# Nanobody design against a Halocatena SDR family oxidoreductase

Target, an SDR family oxidoreductase from Halocatena (possibly one domain of it): MAHDAFGGIDILVNNAGGSFGEDGKVHTVDTSTWEKSLGANLTGPYLCSREVIPLMAEGGGGSIVHVSTANALTGIGATAYSAAKAGLYALSRMIAVHYGPHDIRSNVISLGTIMTEQRQERMNNPPTETHQELLDEYPLGRFGWPEEVADTVLFLASSRSSFVTGVEFPVDGGLTAGLSQQFHRPVSNVEETPHRRSR

Starting nanobody, numbered sequentially along the chain: QVQLVESGGGLVQAGDSLRLSCAASGLSIDYARMGWFRQAPGREREFVASISTSGNTYYGTDSVKGRFAISRDNAKNTMYLQMNSLKPEDTAVYYCAALAITADLTLGIYWGQGTQVTVSS

This is the structural model for those sequences.
Amino acid sequence: MAHDAFGGIDILVNNAGGSFGEDGKVHTVDTSTWEKSLGANLTGPYLCSREVIPLMAEGGGGSIVHVSTANALTGIGATAYSAAKAGLYALSRMIAVHYGPHDIRSNVISLGTIMTEQRQERMNNPPTETHQELLDEYPLGRFGWPEEVADTVLFLASSRSSFVTGVEFPVDGGLTAGLSQQFHRPVSNVEETPHRRSR
Amino acid sequence: QVQLVESGGGLVQAGDSLRLSCAASGLSIDYARMGWFRQAPGREREFVASISTSGNTYYGTDSVKGRFAISRDNAKNTMYLQMNSLKPEDTAVYYCAALAITADLTLGIYWGQGTQVTVSS
């Protein structure tokens, strides 16, 4: 959301939306749920971007950060939500390529599981084995924190990332970097490089 | 904890110059749109100037534009307002402000405590 109190607009964060409860498998999701998901998760960011881009161009540039999901990179989430969030990648690339001459950057962050206050409350109940199985797929061995997401958004919104545009940026603890846990084999003990043994 | 501390205010004569400083802590100004606002007694706070993270500058009124210049020094984590050709109507408390993204991914405004600028005829 941009603030005009400062005499101009140079930052937009598209973080609206969510998953709707009837969102399920491709053949079972209701078309009204599909439409709601597209509206909240794709059309909304499009409309906000549409409104802000001319103002950013007049002001000499800006940065748009779209918040998406690791689910859009894999088949592990809700159908309509994941499809809508994947659409943000294309929207972002259109903005980056076509408005780069106006110093407007556009990037997507793709979140893994983030420990919001609501999710912390649910995780304090004994988690199902499904929750532990998901946690086990994270190379960092944990979910992310809202502050870690905010730090990445700040970087992409600021001039510290002035040459970064048109990218998808995973903030997912490594979730999408490898295959399932049965194929990634983390090092148990970090030892000295073998060729450095004494004598 | 974010803190913004203004300095450099004071009493001056019409036509004089002042440079205001805003030192930030708990926040790197690299990541924030920085601004100056002012408030004369009995009046609403008004926008004076801002500078984006990329260095683009914005000014509130034509009477301020051309006389005031906002700048930043990221190495010192400090923003400045150079005020030239001061007039009695510039008399106000000047506030530093930072527009930054909060942990819930919305934009929030952090305010300084203000520094008094008084311009006498």

All structures and binding effects here are predictions from computer-generated interfaces, not measurements.

## S54G

The binder's Ser54, in CDR2, only grazes target Ser159. Replacing it with glycine makes no real difference to predicted binding, so the starting design remains the parent sequence. Gly54 brushes the same residue, which suggests that the serine side chain contributes little.

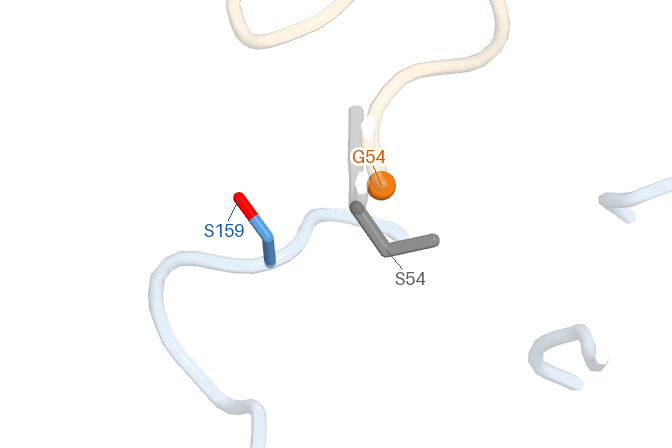
S54G beside target Ser159, with the old side chain gray, the new one orange and target residues blue, as in all the close-ups. The close-ups each come from a single predicted structure, whose polar contacts are dashed; the text goes by what most predictions agree on, which may be fewer bonds.

## R33H

Arg33 in the binder's CDR1 lies against target Phe6, Gly8 and Asp10, with a hydrogen bond to the Phe6 backbone and a salt bridge to Asp10. The histidine variant comes out level in the prediction and is not adopted.

His33 still touches Phe6 and now hydrogen-bonds to Asp10, while binder Tyr58 loses its packing against target Gly59. A hydrogen bond to the acid can apparently stand in for the salt bridge here.

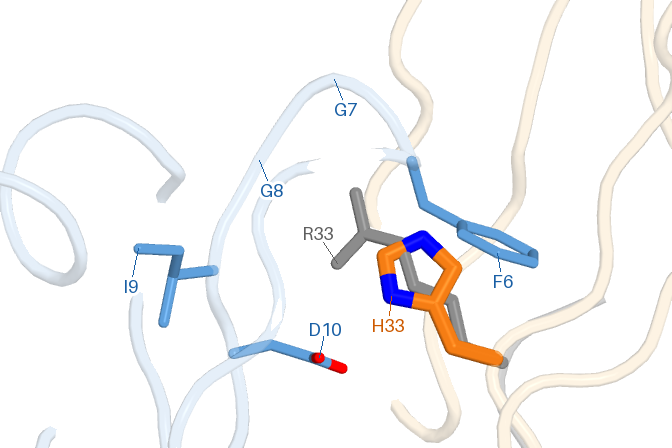
R33H with target residues Phe6 through Asp10.

## S52H

This edit puts histidine in place of the binder's Ser52, a CDR2 residue resting against target Asp10. The result is a large predicted loss, and the serine stays. The variant cannot be placed reliably on the target, probably because a ring needs more room than this site offers.

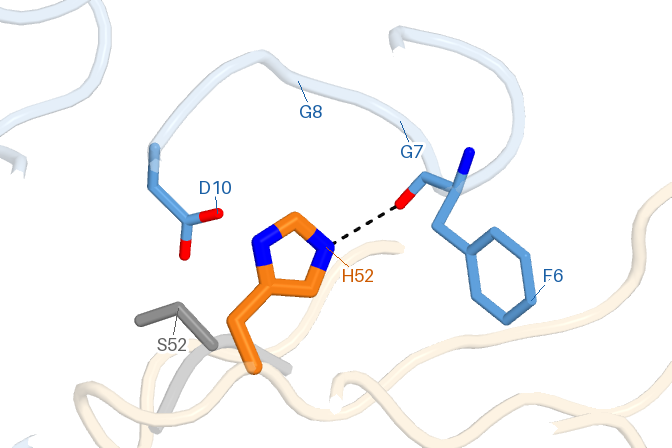
S52H with target Phe6, Gly7, Gly8 and Asp10.

## I101V + A103I

Both edits fall in the binder's CDR3. Ile101 contacts the hydrophobic target residues Val13, Val153 and Leu154, whereas Ala103 only skims Pro146 and Ala150. Together the edits give a predicted gain, and this variant becomes the parent sequence.

Val101 keeps Val153 and Leu154, and Ile103 settles against Pro146 and Glu147 on a target helix. Elsewhere, binder Leu107 picks up target Ile11, binder Arg33 loses its packing against target Asp10, and binder Asn56 loses a hydrogen bond to the target's Gly60 backbone. Broader nonpolar coverage may explain the gain, but neither edit can be credited alone.

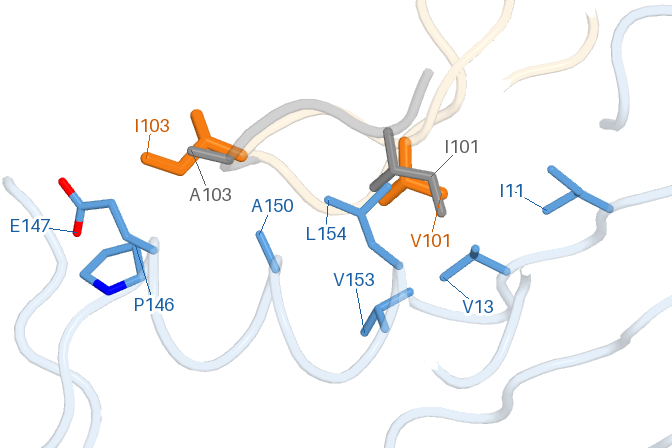
I101V + A103I with target Ile11, Val13, Pro146, Glu147, Ala150, Val153 and Leu154.

## G35I

The binder's Gly35, in CDR1, makes only faint contact with target Phe6. With isoleucine there, the variant scores far below the parent sequence in the prediction and is dropped. No dependable bound arrangement emerges. The likely reason is that glycine, having no side chain, leaves space that the Phe6 ring needs.

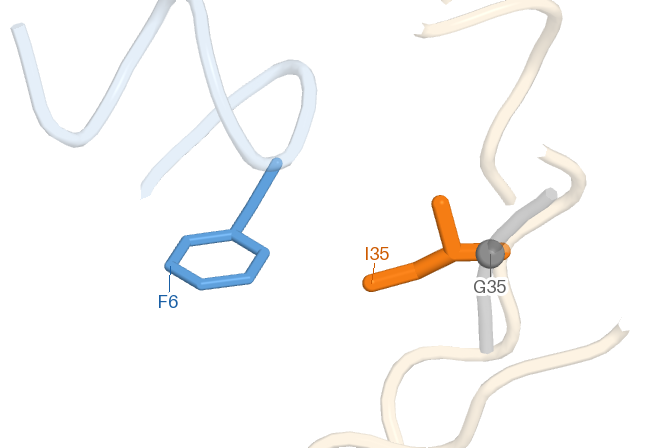
G35I next to target Phe6.

## N56R + L105F

The binder's Asn56, in CDR2, hydrogen-bonds to the backbone of target Gly59, and its Leu105, in CDR3, sits against target Asn15, Val149, Ala150 and Val153. The double edit brings a large predicted loss and is not kept.

Arg56 hydrogen-bonds to the target backbone at Gly59 and Gly60, lies along Gly60 and Gly61, and forms a salt bridge with target Asp103. Phe105 exchanges Val153 for Pro146. The ring may fit this patch less well than leucine, but the two edits cannot be separated. A richer set of contacts does not guarantee better predicted binding.

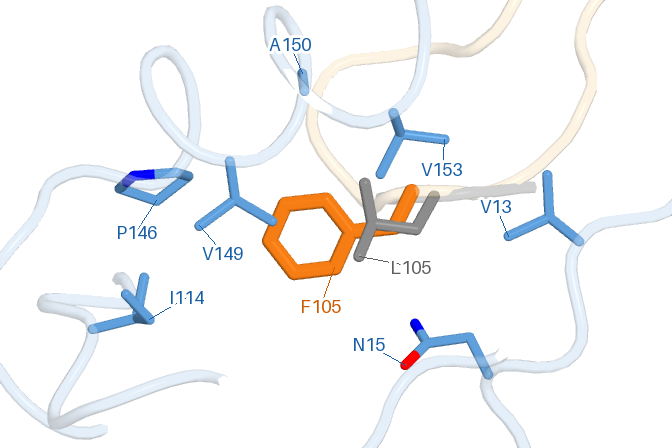
L105F with target Val13, Asn15, Ile114, Pro146, Val149, Ala150 and Val153.

## I103Y

Here tyrosine replaces the binder's Ile103, which covers target Pro146 and Glu147. The variant comes out behind in the prediction, so isoleucine is retained. Tyr103 reaches Glu147 and Ala150 but leaves Pro146, suggesting that a branched aliphatic side chain fits this part of the helix better than a long, flat aromatic one.

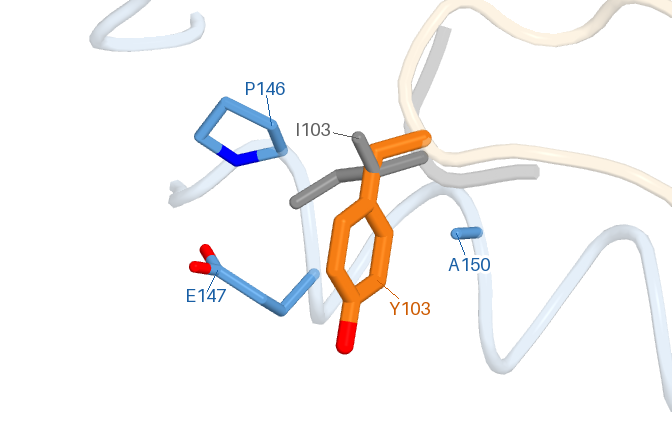
I103Y with target Pro146, Glu147 and Ala150.

## Y58T

Tyr58 in the binder's CDR2 spreads over target Gly7, Gly8 and Gly59 and hydrogen-bonds to the Gly59 backbone. Shortening it to threonine yields a predicted gain, and the edit joins the parent sequence.

Thr58 touches only Gly7, and binder Asn56 also loses its hydrogen bond to Gly59. Farther away, binder Asp30 gains packing against target Arg160, and binder Thr53 against target Ser158. Removing a bulky ring from these glycine-rich loops may let the nanobody seat itself better, though the local contacts alone do not explain the gain.

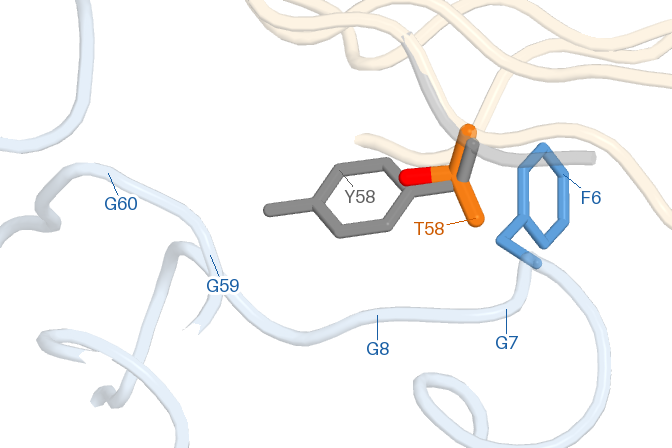
Y58T with target Phe6, Gly7, Gly8, Gly59 and Gly60.

## I109F

The binder's Ile109, in CDR3, is among the residues surrounding target Phe6. Changing it to phenylalanine puts the variant far behind in the prediction, and the parent sequence stands.

Phe109 still meets Phe6, but other contacts shift. Binder Val101 trades target Val153 for Val13, and the packing of binder Asp30 and Thr53 against target Arg160 and Ser158 disappears. The larger ring plausibly crowds Phe6 and displaces the rest of the interface.

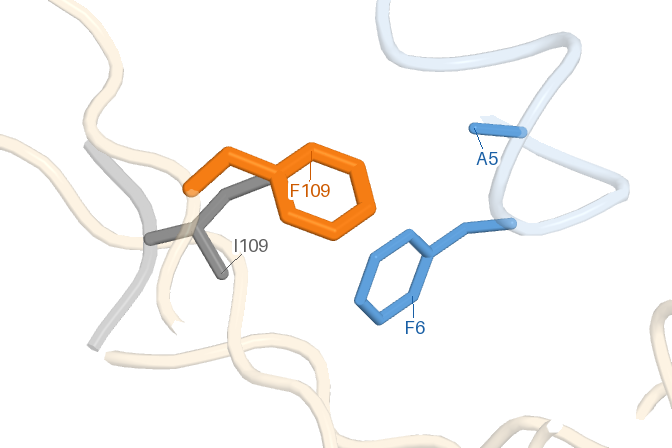
I109F with target Ala5 and Phe6.

## L107V

Leu107 in the binder's CDR3 rests against Ile11 on a target strand. Valine at this position gives a predicted loss and is set aside. Val107 no longer reaches Ile11 and merely brushes target His3, although binder Asn56 regains its hydrogen bond to target Gly59. Leucine's extra length seems necessary to make the hydrophobic contact.

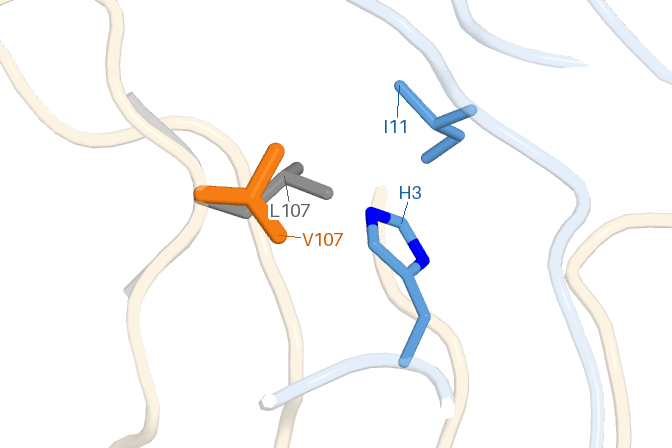
L107V with target His3 and Ile11.

## Y31E

The binder's Tyr31, in CDR1, lies across target Leu154, Phe155, Ser158 and Arg160. In the prediction, the glutamate variant scores above the parent sequence and takes its place.

Glu31 keeps the Leu154 contact and forms a salt bridge with Arg160, which also pairs with binder Asp30. Binder Thr53 leaves target Ser158 and Ser159 to hydrogen-bond with Asp10 and touch Ile11, and binder Asn56 recovers its bond to target Gly59. Glutamate probably suits the site because its methylene groups can lie against leucine while its carboxylate complements the arginine. The rearrangement in CDR2 may contribute too.

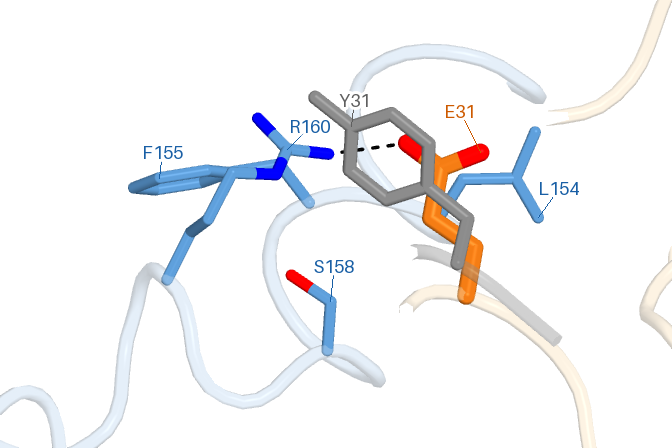
Y31E with target Leu154, Phe155, Ser158 and Arg160.

## V101D + L105M

In the binder's CDR3, Val101 contacts target Val13, Val153 and Leu154, and Leu105 contacts target Asn15, Val149, Ala150 and Val153. Editing both produces a large predicted loss, so neither change goes forward.

The modelling finds no convincing placement for this variant. Burying aspartate among nonpolar residues would strip water from its charge without supplying a partner, which makes V101D the likelier cause. The effect of the flexible methionine is not isolated, however.

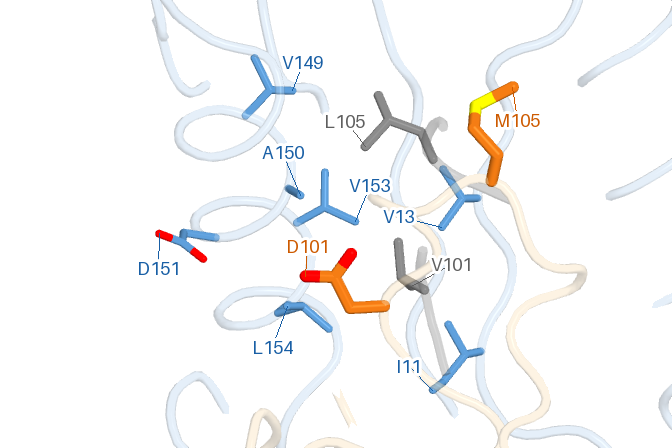
V101D + L105M laid onto the parent sequence's pose, with target Ile11, Val13, Val149, Ala150, Asp151, Val153 and Leu154.

## T53Q

Thr53 in the binder's CDR2 hydrogen-bonds to target Asp10, using its backbone as well, and touches target Ile11. The glutamine variant comes out behind in the prediction and is discarded.

Gln53 retains Ile11 but not the bonds to Asp10. Binder Ser52 also loses contact with Asp10, while binder Arg33 gains packing there. Threonine's short side chain likely holds its polar group at a distance that the longer glutamine cannot match.

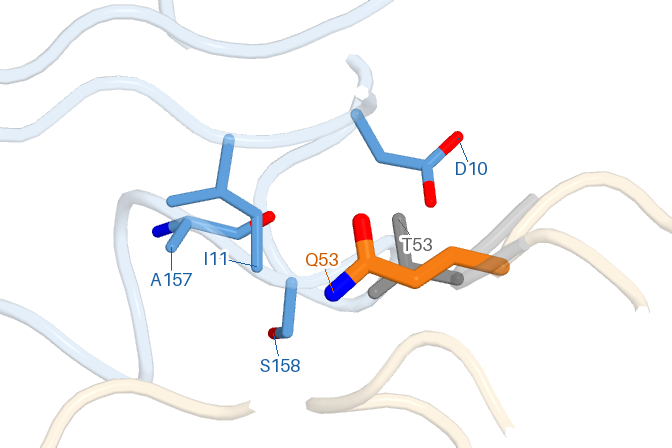
T53Q with target Asp10, Ile11, Ala157 and Ser158.

## S54G in the current parent sequence

The binder's Ser54 now has no consistent contact with the target. Changing it to glycine again leaves predicted binding about the same, and serine is kept. Gly54 lightly touches target Asp10, and binder Asn56 loses its hydrogen bond to target Gly59. Similar results in both backgrounds suggest that this position is peripheral.

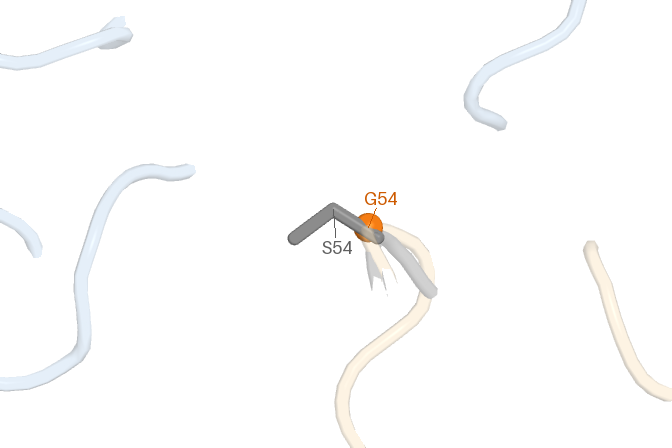
S54G, with no target residue near enough to be drawn.

## D104S

Asp104 in the binder's CDR3 has only marginal contact with target Asn15. With serine in its place the prediction is essentially unchanged, and the parent sequence carries on as it is. Ser104 hydrogen-bonds to Asn15 through its own backbone. Neither that bond nor the removed charge appears to matter much.

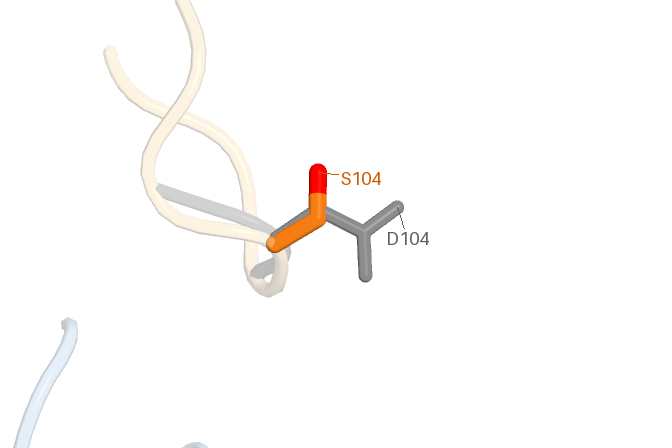
D104S, with no target residue lying within the drawn range.

## R33K

The binder's Arg33 touches target Phe6 and Gly8, hydrogen-bonds to the Phe6 backbone and forms a salt bridge with Asp10. Substituting lysine causes a large predicted loss, and arginine remains.

Lys33 keeps the salt bridge and lies against Phe6 and Asp10, but its backbone partner becomes Gly8. Binder Ser52 and Thr53 both let go of Asp10, with Thr53 returning to target Ser158 and Ser159, and binder Glu31 gains packing against target Arg160. Since histidine was tolerated in the starting design, charge alone seems a poor explanation. Lysine more likely upsets the arrangement of neighbors around Asp10.

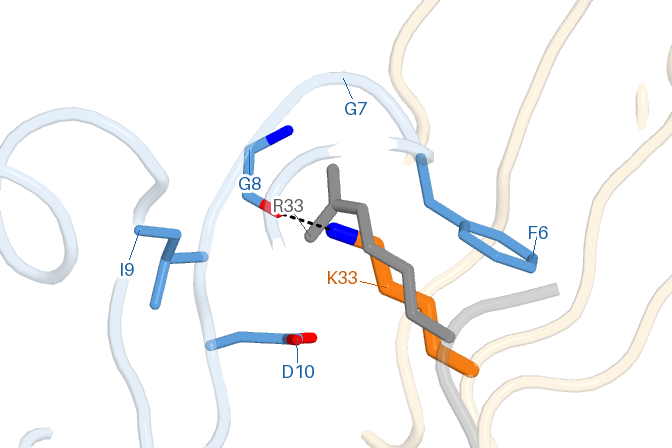
R33K with the target stretch from Phe6 to Asp10.

## G35V

This edit places valine at the binder's Gly35, which is just within reach of target Phe6. The variant falls far behind in the prediction and is not carried forward. As with isoleucine, no reliable complex is modelled, so even a smaller branched side chain appears to obstruct Phe6.

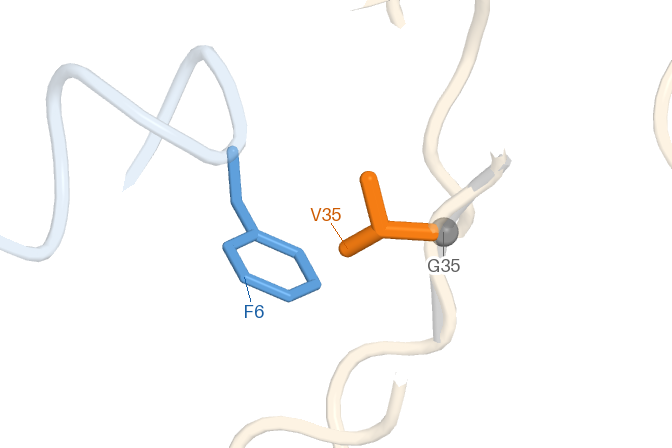
G35V laid onto the parent sequence's pose, beside target Phe6.

## The final design

The best design combines Y31E + Y58T + I101V + A103I. In the prediction it scores far above the starting nanobody, and its interface is modelled with confidence.

Final sequence: QVQLVESGGGLVQAGDSLRLSCAASGLSIDEARMGWFRQAPGREREFVASISTSGNTTYGTDSVKGRFAISRDNAKNTMYLQMNSLKPEDTAVYYCAALAVTIDLTLGIYWGQGTQVTVSS

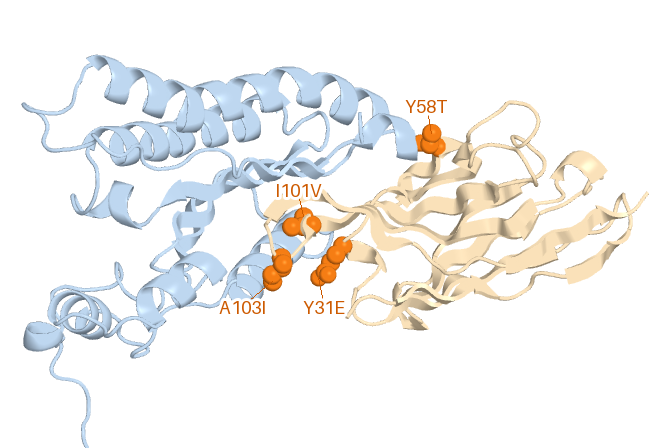
The whole final complex, with the target pale blue, the binder pale orange and the side chains that differ from the start shown as orange spheres.

## What this target wants from a binder

The predictions favor an uncrowded pocket for target Phe6, formed by binder Arg33, Phe37, Phe47, Ser50, Ala97, Leu99 and Ile109. They support glycine at binder position 35 and argue against branched side chains there or phenylalanine at 109.

On the target surface formed by Ile11, Val13 and the helix running from Pro146 through Leu154, they favor aliphatic CDR3 residues: Val101, Ile103, Leu105 and Leu107. Tyrosine at 103 and shortening at 107 are disfavored. Aspartate at 101 and phenylalanine or methionine at 105 are suspect, although each appears only alongside another edit.

At target Asp10, the predictions favor binder Arg33 together with the small, polar Ser52 and Thr53. Histidine is tolerated at 33 in the starting background, but lysine at 33, histidine at 52 and glutamine at 53 all bring predicted losses. Target Arg160 is best served by the acidic binder residues Asp30 and Glu31, and beside target Gly7 threonine is preferred to tyrosine at binder position 58. Binder positions 54 and 104 make little predicted difference with the edits tried.